The target is a bacterial DUF4258 domain-containing protein.

Target sequence, possibly a single domain: MKIQYSKHALAKIEERKIDKTLIERVLINAELTFYDIVNRTFVGISKVKIQEFETNLVVVYTKSEENFKIVTVYPCKNIEKEIKAKEKNRWIRI

Starting nanobody and initial baseline, numbered sequentially along the chain: QVQLQESGGGLVQAGDSLRLSCTTSGSIFSFFLMGWFRQAPGEEREFGASILRSGSTYYADSVKGRFTISRDNAKNTVYLQMNSLKAEDTAVYYCAALEQDPDTGEIRRFYWGQGTQVTVSS

A model of the two together, with the target as the first chain:
């Protein structure tokens, strides 16, 4: 498995002090996975702990074979609200 | 280029059933996902139901328990069985398909059908 990070993703990782091993775990075994028909990206979501706080990590990526490119990442505490908003017409559960 | 052709729309009364069909010009196995979206007048197109290549199905809360998505791989066709129809189900129903290279996993393209009108009178 080969993982590349966009410039934007690297900035978000540094800003939020996200451990890249958490991102890798989401890519391997996300609790939920969607396809974003607007951005043409995959969206992986799992519960994680960041700096002692439990949250949900959203990993936005593209994939070809075993090659992944991380487009962005963000923590999301109210993941149910986010999913409900996005599932209406953008995120397709896969 | 893939084409999706919907059929089976029409005018029905509340409580009736209706079955929509969507036939693809290419092999159904080229699609990781096929599904149905709908658009009521003045609203955004919204998700209704999907079926994955694996056979897994997903439904919007508003149709769960009343609608069933299924497929016939030999006919390259996906169906939406709509039971217990309500006035709020009135919409144009669009077939949708997500094309994925089965060898590489790369997403190639997302396709929309032309839509079929479903009108439910009370």
């Amino acid at each position: 498995m080969k993982i590349q990070y966009s410039k934007h993703a690297l900035a978000k990782i540094e800003e939020r002090k996200i451990d890249k091993t958490l991102i890798e775990r989401v890519l391997i075994n996300a609790e939920l996975t969607f396809y974003d028909i607007v951005n043409r990206t995959f969206v992986g979501i799992s519960k994680v702990k960041i700096q002692e706080f439990e949250t949900n990590l959203v990993v936005v990526y593209t994939k070809s074979e075993e090659n992944f490119k991380i487009v962005t990442v963000y923590p999301c505490k109210n993941i149910e609200k986010e999913i409900k908003a996005k599932e209406k017409n953008r995120w397709i559960r896969i | 280029q893939v084409q999706l052709q919907e059929s089976g729309g029409g005018l029905v009364q509340a409580g009736d059933s209706l079955r929509l069909s969507c036939t693809t010009s290419g092999s159904i196995f080229s699609f990781f996902l096929m599904g149905w979206f709908r658009q009521a007048p003045g609203e955004e197109r919204e998700f209704g139901a999907s079926i994955l290549r694996s056979g897994s199905t997903y439904y919007a809360d508003s149709v769960k328990g009343r609608f069933t998505i299924s497929r016939d791989n030999a006919k390259n066709t996906v169906y939406l069985q709509m039971n217990s129809l309500k006035a709020e189900d009135t919409a144009v129903y669009y077939c949708a398909a997500l094309e994925q290279d089965p060898d590489t996993g790369e997403i190639r393209r997302f396709y929309w059908g032309q839509g079929t009108q479903v009108t439910v009178s009370s």

Nothing here comes from a binding experiment; every structure and outcome is predicted.

Does aspartate in place of the binder's Tyr58 compromise binding?

Prediction: Yes, binding is compromised. Tyr58, in CDR2, rests against Arg93 on a target strand. Aspartate loses that contact and brings a negative charge near the target's Glu87, so lost packing and repulsion may both contribute. The baseline keeps tyrosine.

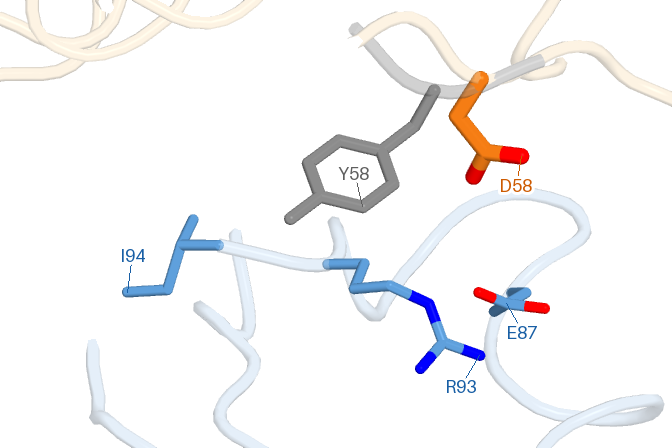
Aspartate in place of Tyr58 near the target's Glu87, Arg93 and Ile94, with the old side chain gray, the new one orange and target residues blue. Throughout, dashed lines are the polar contacts of just the one model drawn; only those that persist from model to model count as bonds in the text.

Does the binder attach better with asparagine in place of Leu33 and methionine in place of Tyr58?

Prediction: No, it attaches far less well. In the baseline, Leu33 of CDR1 lies against the target's Ile92, and Tyr58 against its Arg93. The new design has no reliable modelled pose, so its contacts are unknown. Polar asparagine would be a poor partner for isoleucine, but the two changes cannot be judged separately. Both are dropped.

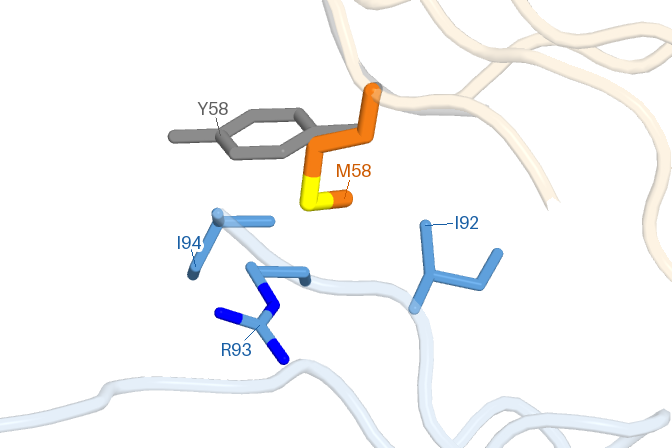
Methionine in place of Tyr58, laid onto the baseline's pose near the target's Ile92, Arg93 and Ile94.

What happens to binding with histidine in place of the binder's Tyr58?

Prediction: Binding stays about the same. Histidine preserves the packing against the target's Arg93 and forms a hydrogen bond with its Glu87. A flat ring that can donate a hydrogen bond seems to suit this spot, although the baseline keeps tyrosine.

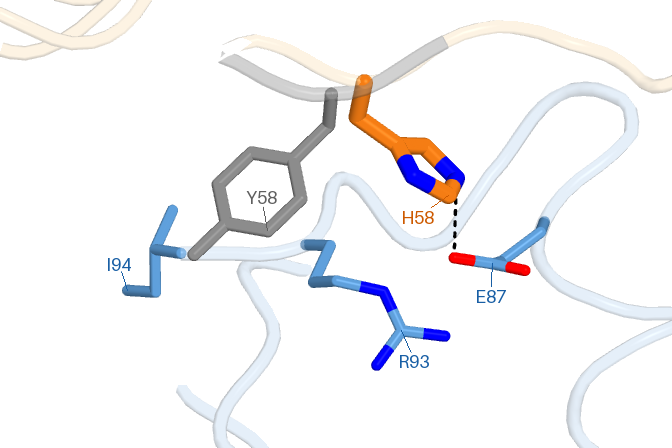
Histidine in place of Tyr58 near the target's Glu87, Arg93 and Ile94.

Is binding weakened by isoleucine in place of Phe31 and arginine in place of Asp103 in the binder?

Prediction: No, it is strengthened. Position 31, in CDR1, has no lasting contact with the target before or after. In CDR3, Asp103 also has none, whereas arginine forms a salt bridge with Glu65 in a target loop. Turning a negative charge positive near a glutamate is a plausible cause, though neither change is tested alone. Both enter the baseline.

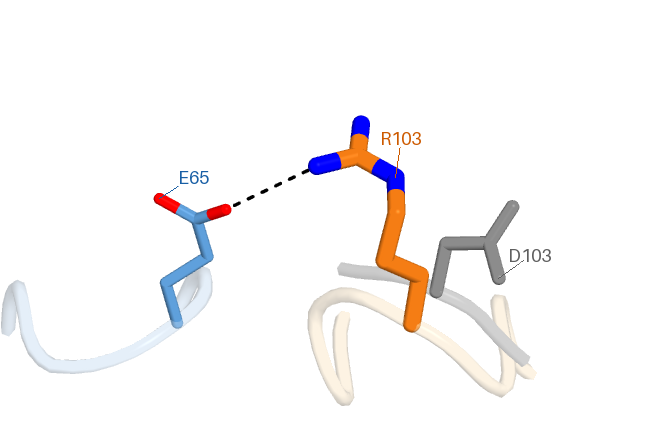
Arginine in place of Asp103 near the target's Glu65.

With leucine in place of Phe32, glycine in place of Arg109 and valine in place of Phe110, does the binder hold the target more tightly?

Prediction: Yes, it holds more tightly. Leu32, in CDR1, touches the target's Ile94 as phenylalanine does. In CDR3, position 109 stays out of regular contact, while Val110 keeps the contact with the target's Ile37 and loses the one with Ile92. These contacts do not explain the gain. All three changes join the baseline.

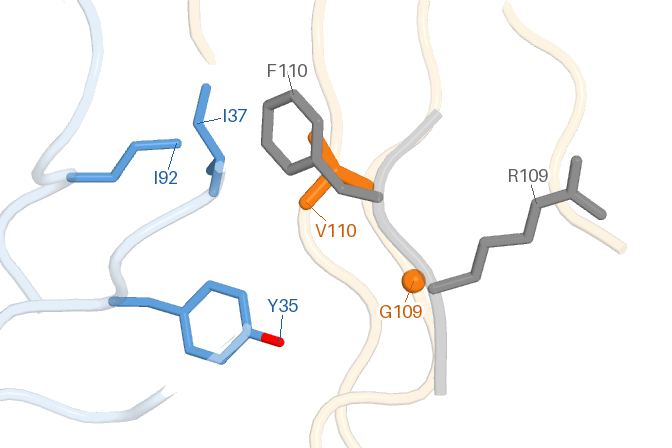
Valine in place of Phe110 and glycine in place of Arg109, shown with the target's Tyr35, Ile37 and Ile92.

How does binding respond to glutamate in place of Tyr58, asparagine in place of Arg103 and phenylalanine in place of Ile107 in the binder?

Prediction: Binding decreases sharply. In the baseline, Tyr58 meets the target's Arg93, Arg103 now only grazes its Glu65, and Ile107 of CDR3 sits against its Tyr35 and Phe42. No dependable pose emerges for the new design. Glutamate might repel the target's Glu87, and phenylalanine might be too bulky, but both are guesses. None of the changes is kept.

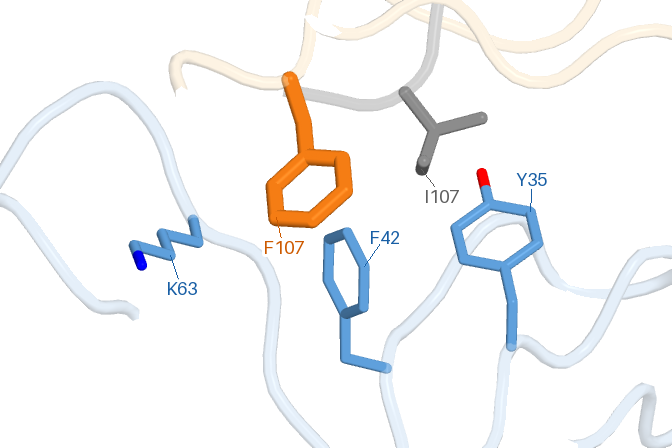
Phenylalanine in place of Ile107 near the target's Tyr35, Phe42 and Lys63.

Do phenylalanine in place of the binder's Leu33 and leucine in place of its Ile107 impair binding?

Prediction: Yes, binding is impaired. Phe33 still meets the target's Ile92, and Leu107 still meets its Tyr35 and Phe42. The binder even adds contacts, from Leu98 to the target's Ile92 and from Val110 to its Tyr35. The contacts do not account for the loss, which may reflect a poorer match in shape. The baseline stands.

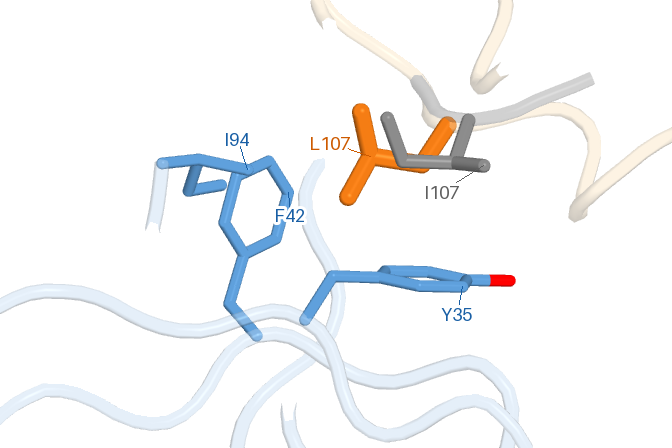
Leucine in place of Ile107 near the target's Tyr35, Phe42 and Ile94.

Does the binder attach better with leucine in place of Pro102?

Prediction: No, it attaches about as before. Neither residue at this CDR3 position touches the target consistently, so the extra hydrophobic surface presumably finds no partner. Proline stays.

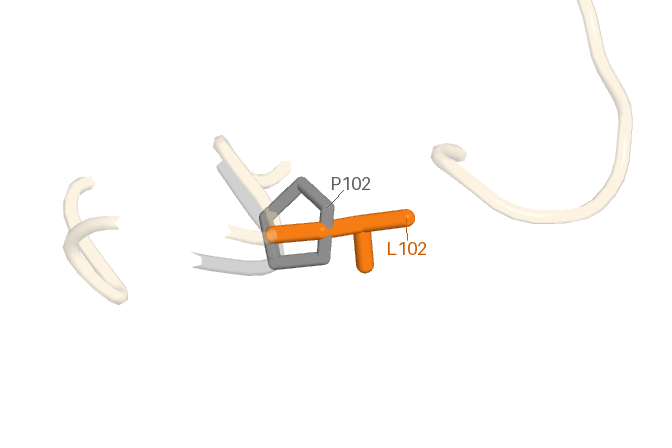
Leucine in place of Pro102, with no target residue close enough to be drawn.

What does phenylalanine in place of the binder's Val110 do to binding?

Prediction: Binding increases. Both side chains lie against Ile37 in a target loop, and the broader ring may cover it more fully. The change restores the starting residue and enters the baseline. It also suggests that the earlier gain with valine comes from Leu32, Gly109 or both.

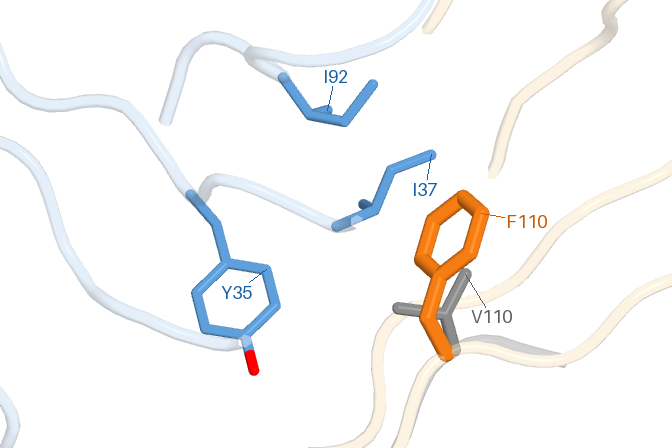
Phenylalanine in place of Val110 near the target's Tyr35, Ile37 and Ile92.

Does phenylalanine in place of the binder's Leu98 compromise binding?

Prediction: Yes, severely. Leu98, in CDR3, rests on Tyr35 in a target strand. Phenylalanine keeps that contact and also reaches the target's Ile37 and Ile92, while the binder's Glu106 gains a hydrogen bond to the target's Ser64. Touching more residues need not mean fitting better, and the ring may crowd this space. Leucine stays.

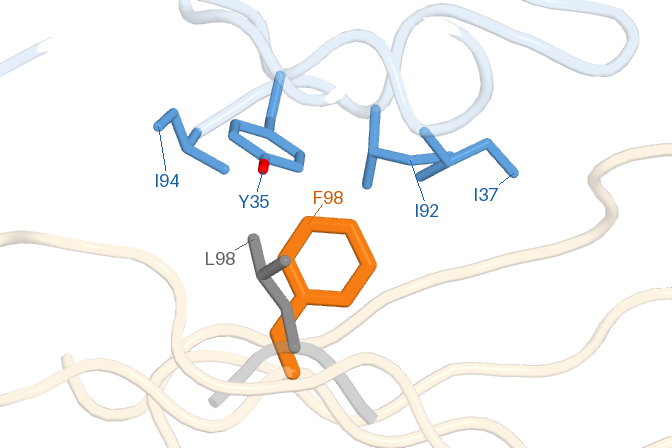
Phenylalanine in place of Leu98 near the target's Tyr35, Ile37, Ile92 and Ile94.

Is the binder's attachment improved by valine in place of Leu98?

Prediction: No, it attaches less well. Where leucine sits firmly against the target's Tyr35, the shorter valine only brushes Tyr35 and Ile92. Since both a larger and a smaller hydrophobic residue fare worse, the site appears selective for size and shape. The baseline is unchanged.

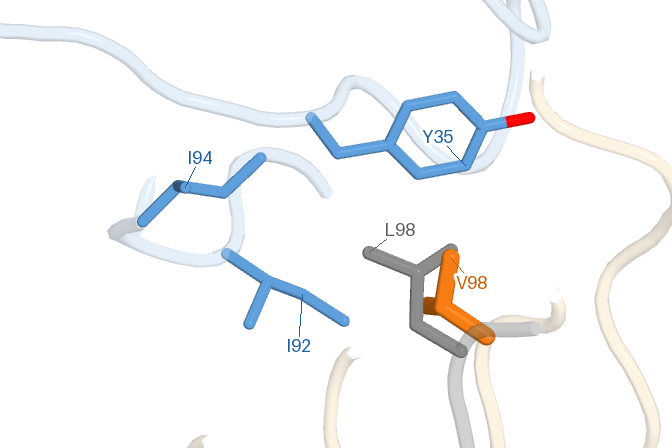
Valine in place of Leu98 near the target's Tyr35, Ile92 and Ile94.

What happens to binding with leucine in place of the binder's Gly105?

Prediction: Binding stays roughly level. Gly105, in CDR3, lightly touches the target's Phe42 and Lys63, whereas leucine lies against Lys63. The binder's Glu106 gains a hydrogen bond to the target's Ser64, but its Thr104 loses contact with that serine. The gains and loss may cancel, and glycine is retained.

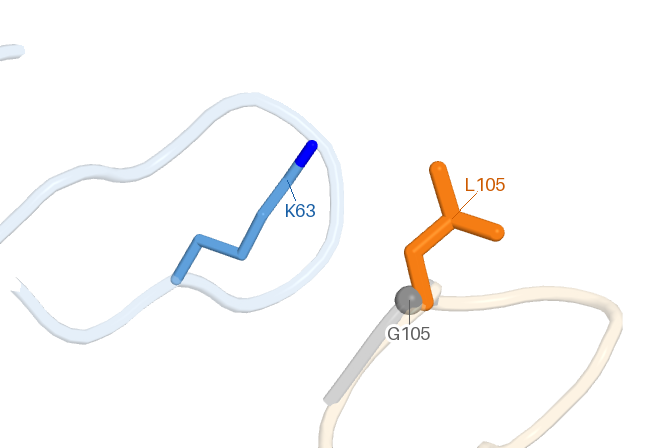
Leucine in place of Gly105 near the target's Lys63.

Does binding suffer with valine in place of Leu98, aspartate in place of Gly105 and tryptophan in place of Phe110 in the binder?

Prediction: Yes, it suffers greatly. Val98 loses leucine's hold on the target's Tyr35. Asp105 packs and forms a salt bridge with the target's Lys63, and Trp110 reaches its Tyr35 as well as Ile37. Valine alone is already unfavorable in the predictions, but the larger drop suggests that the other changes add a cost despite their new contacts. All are discarded.

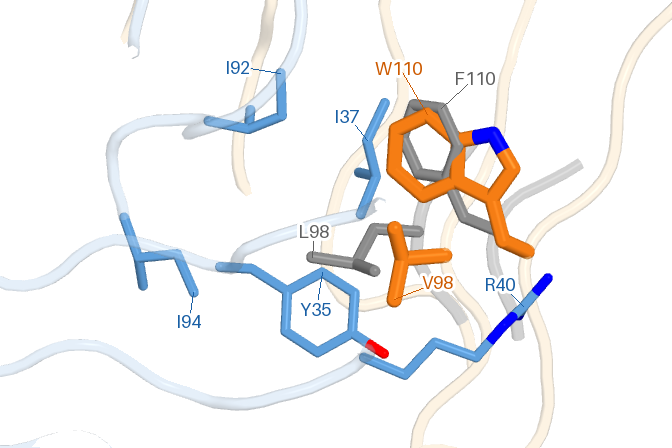
Tryptophan in place of Phe110 and valine in place of Leu98 near the target's Tyr35, Ile37, Arg40, Ile92 and Ile94.

Does the binder attach more firmly with valine in place of Leu33?

Prediction: No, about as before. Valine maintains the contact with the target's Ile92, so a smaller aliphatic side chain seems sufficient here. Elsewhere, the binder's Glu46 gains a salt bridge with the target's Lys88, and its Thr104 loses contact with the target's Ser64. The baseline keeps leucine.

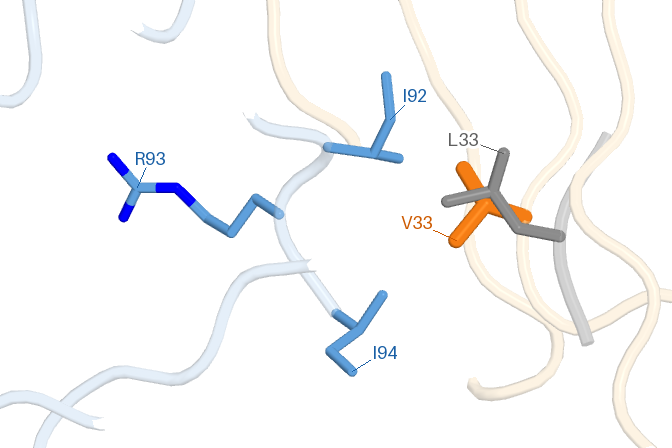
Valine in place of Leu33 near the target's Ile92, Arg93 and Ile94.

How is binding affected by histidine in place of Tyr58, phenylalanine in place of Leu98 and serine in place of Thr104 in the binder?

Prediction: Binding decreases steeply. Like tyrosine in the current baseline, His58 hydrogen bonds to the target's Glu87 and packs against Glu87 and Arg93. Phe98 touches the target's Tyr35 and Ile94. In CDR3, Thr104 rests on the target's Ser64 and Glu65 and shares a backbone hydrogen bond with Glu65, whereas serine only skims Glu65. Phe98 is the leading suspect, given its large predicted cost alone, though serine may contribute. None is adopted.

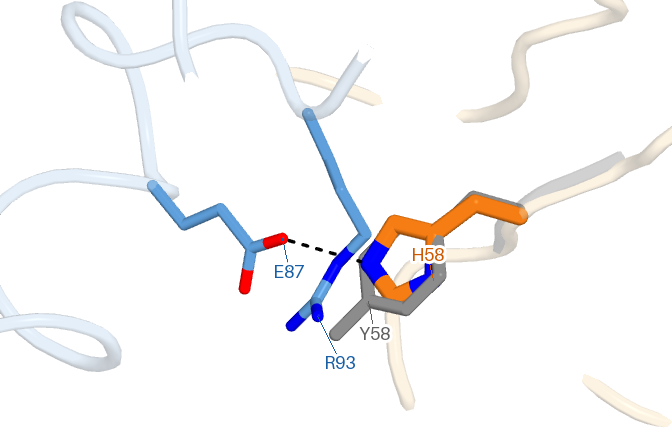
Histidine in place of Tyr58 near the target's Glu87 and Arg93.

Is binding compromised by tryptophan in place of Tyr58, aspartate in place of Leu98 and leucine in place of Thr104 in the binder?

Prediction: Yes, heavily. Trp58 preserves tyrosine's contacts with the target's Glu87 and Arg93. Leu104 keeps the backbone hydrogen bond to the target's Glu65 but loses threonine's packing, and Asp98 no longer holds the target's Tyr35. The binder's Leu32 also leaves the target's Ile94, while its Arg108 gains a backbone hydrogen bond with the target's Arg40. A charge at hydrophobic position 98 is a likely cause, though it is not isolated. The baseline stands.

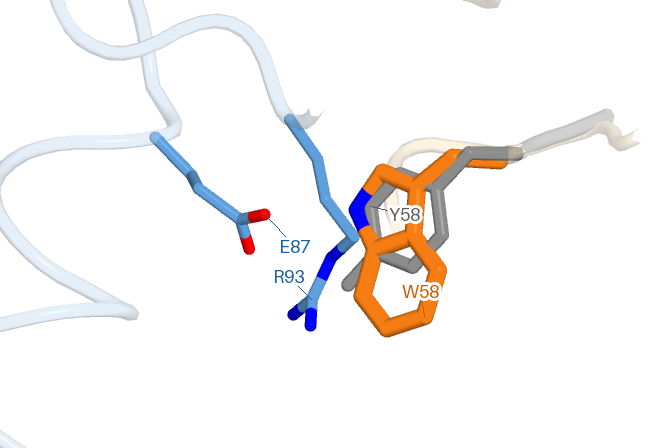
Tryptophan in place of Tyr58 near the target's Glu87 and Arg93.

Does the binder attach better with isoleucine in place of Leu52, isoleucine in place of Leu98 and alanine in place of Phe110?

Prediction: No, it attaches much less well. Ile52, in CDR2, keeps leucine's contact with the target's Ile94, and Ile98 touches the target's Ile37 in addition to Tyr35. Ala110, however, loses phenylalanine's contact with Ile37. Removing that ring probably matters, although the altered branching at 52 or 98 may also play a part. These changes are left behind.

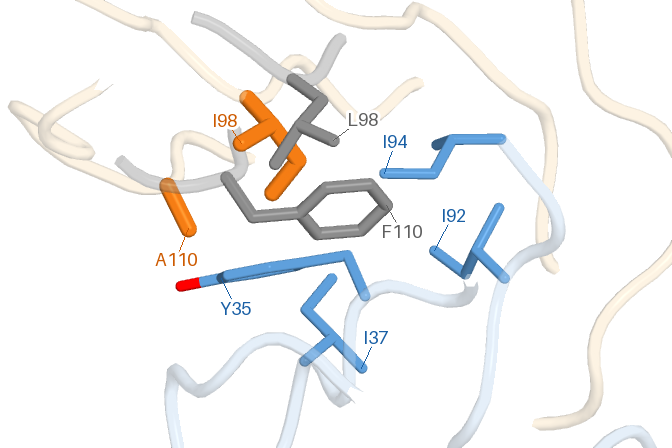
Isoleucine in place of Leu98 and alanine in place of Phe110 near the target's Tyr35, Ile37, Ile92 and Ile94.

What happens to binding with proline in place of the binder's Thr104?

Prediction: Binding decreases. Threonine's packing on the target's Ser64 and Glu65 and its backbone hydrogen bond give way to a faint touch on Glu65. Proline has no backbone NH and restricts the loop's shape, either of which could explain this. The binder gains a salt bridge from Asp61 to the target's Lys84 and a hydrogen bond from Glu106 to the target's Glu65 backbone, apparently without making up the loss. Threonine stays.

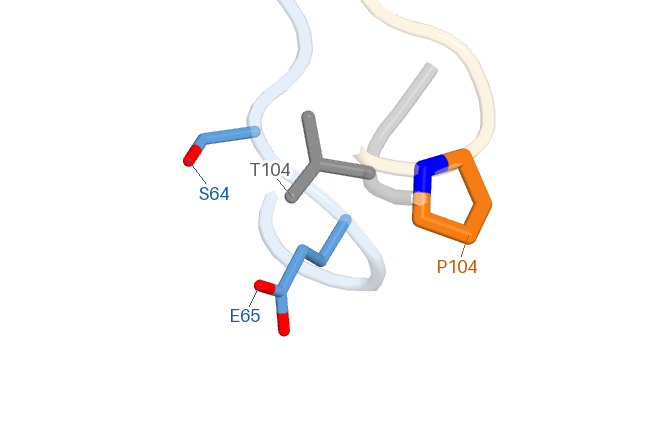
Proline in place of Thr104 near the target's Ser64 and Glu65.

The best design overall carries isoleucine in place of Phe31, leucine in place of Phe32, arginine in place of Asp103 and glycine in place of Arg109. It has a confidently modelled interface and is predicted to bind far better than the starting nanobody.

Its sequence: QVQLQESGGGLVQAGDSLRLSCTTSGSIFSILLMGWFRQAPGEEREFGASILRSGSTYYADSVKGRFTISRDNAKNTVYLQMNSLKAEDTAVYYCAALEQDPRTGEIRGFYWGQGTQVTVSS

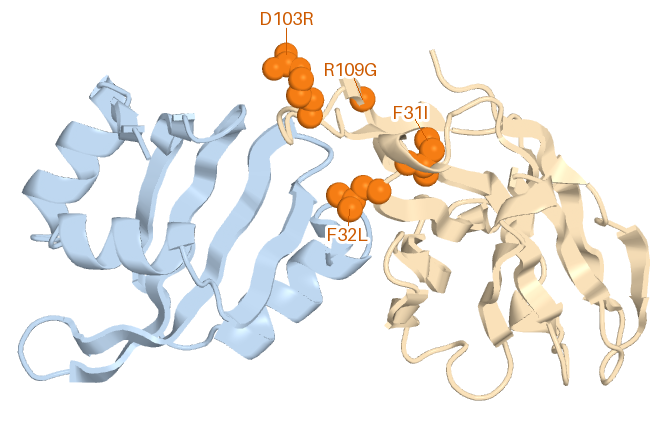
The whole final complex, with the target pale blue, the binder pale orange and the side chains that differ from the start as orange spheres.

The predictions favor a binder that covers this target's hydrophobic residues with well-fitted side chains. In CDR3, that means Leu98 on the target's Tyr35, Ile107 on its Tyr35 and Phe42, and Phe110 on its Ile37, joined there by framework Trp112. The target's Ile92 takes leucine or valine at binder position 33, alongside framework Phe37, while its Ile94 takes the binder's Leu32 and Leu52.

Among the polar contacts, the predictions favor tyrosine or histidine at binder position 58, facing the target's Glu87 and Arg93, and threonine at 104, bonded backbone to backbone with the target's Glu65. Arg103 may help near Glu65, but its salt bridge does not persist. The framework adds contacts that no design here changes directly: Glu44 hydrogen bonds to the target's Asn89, and Glu46 and the Phe47 backbone engage its Lys88.

The predictions argue against a negative charge at binder position 58, a larger or smaller residue than leucine at 98, a small side chain at 110 and proline at 104. Leucine at 102 or 105 brings no predicted benefit, and additional contacts alone are a poor guide to a better design.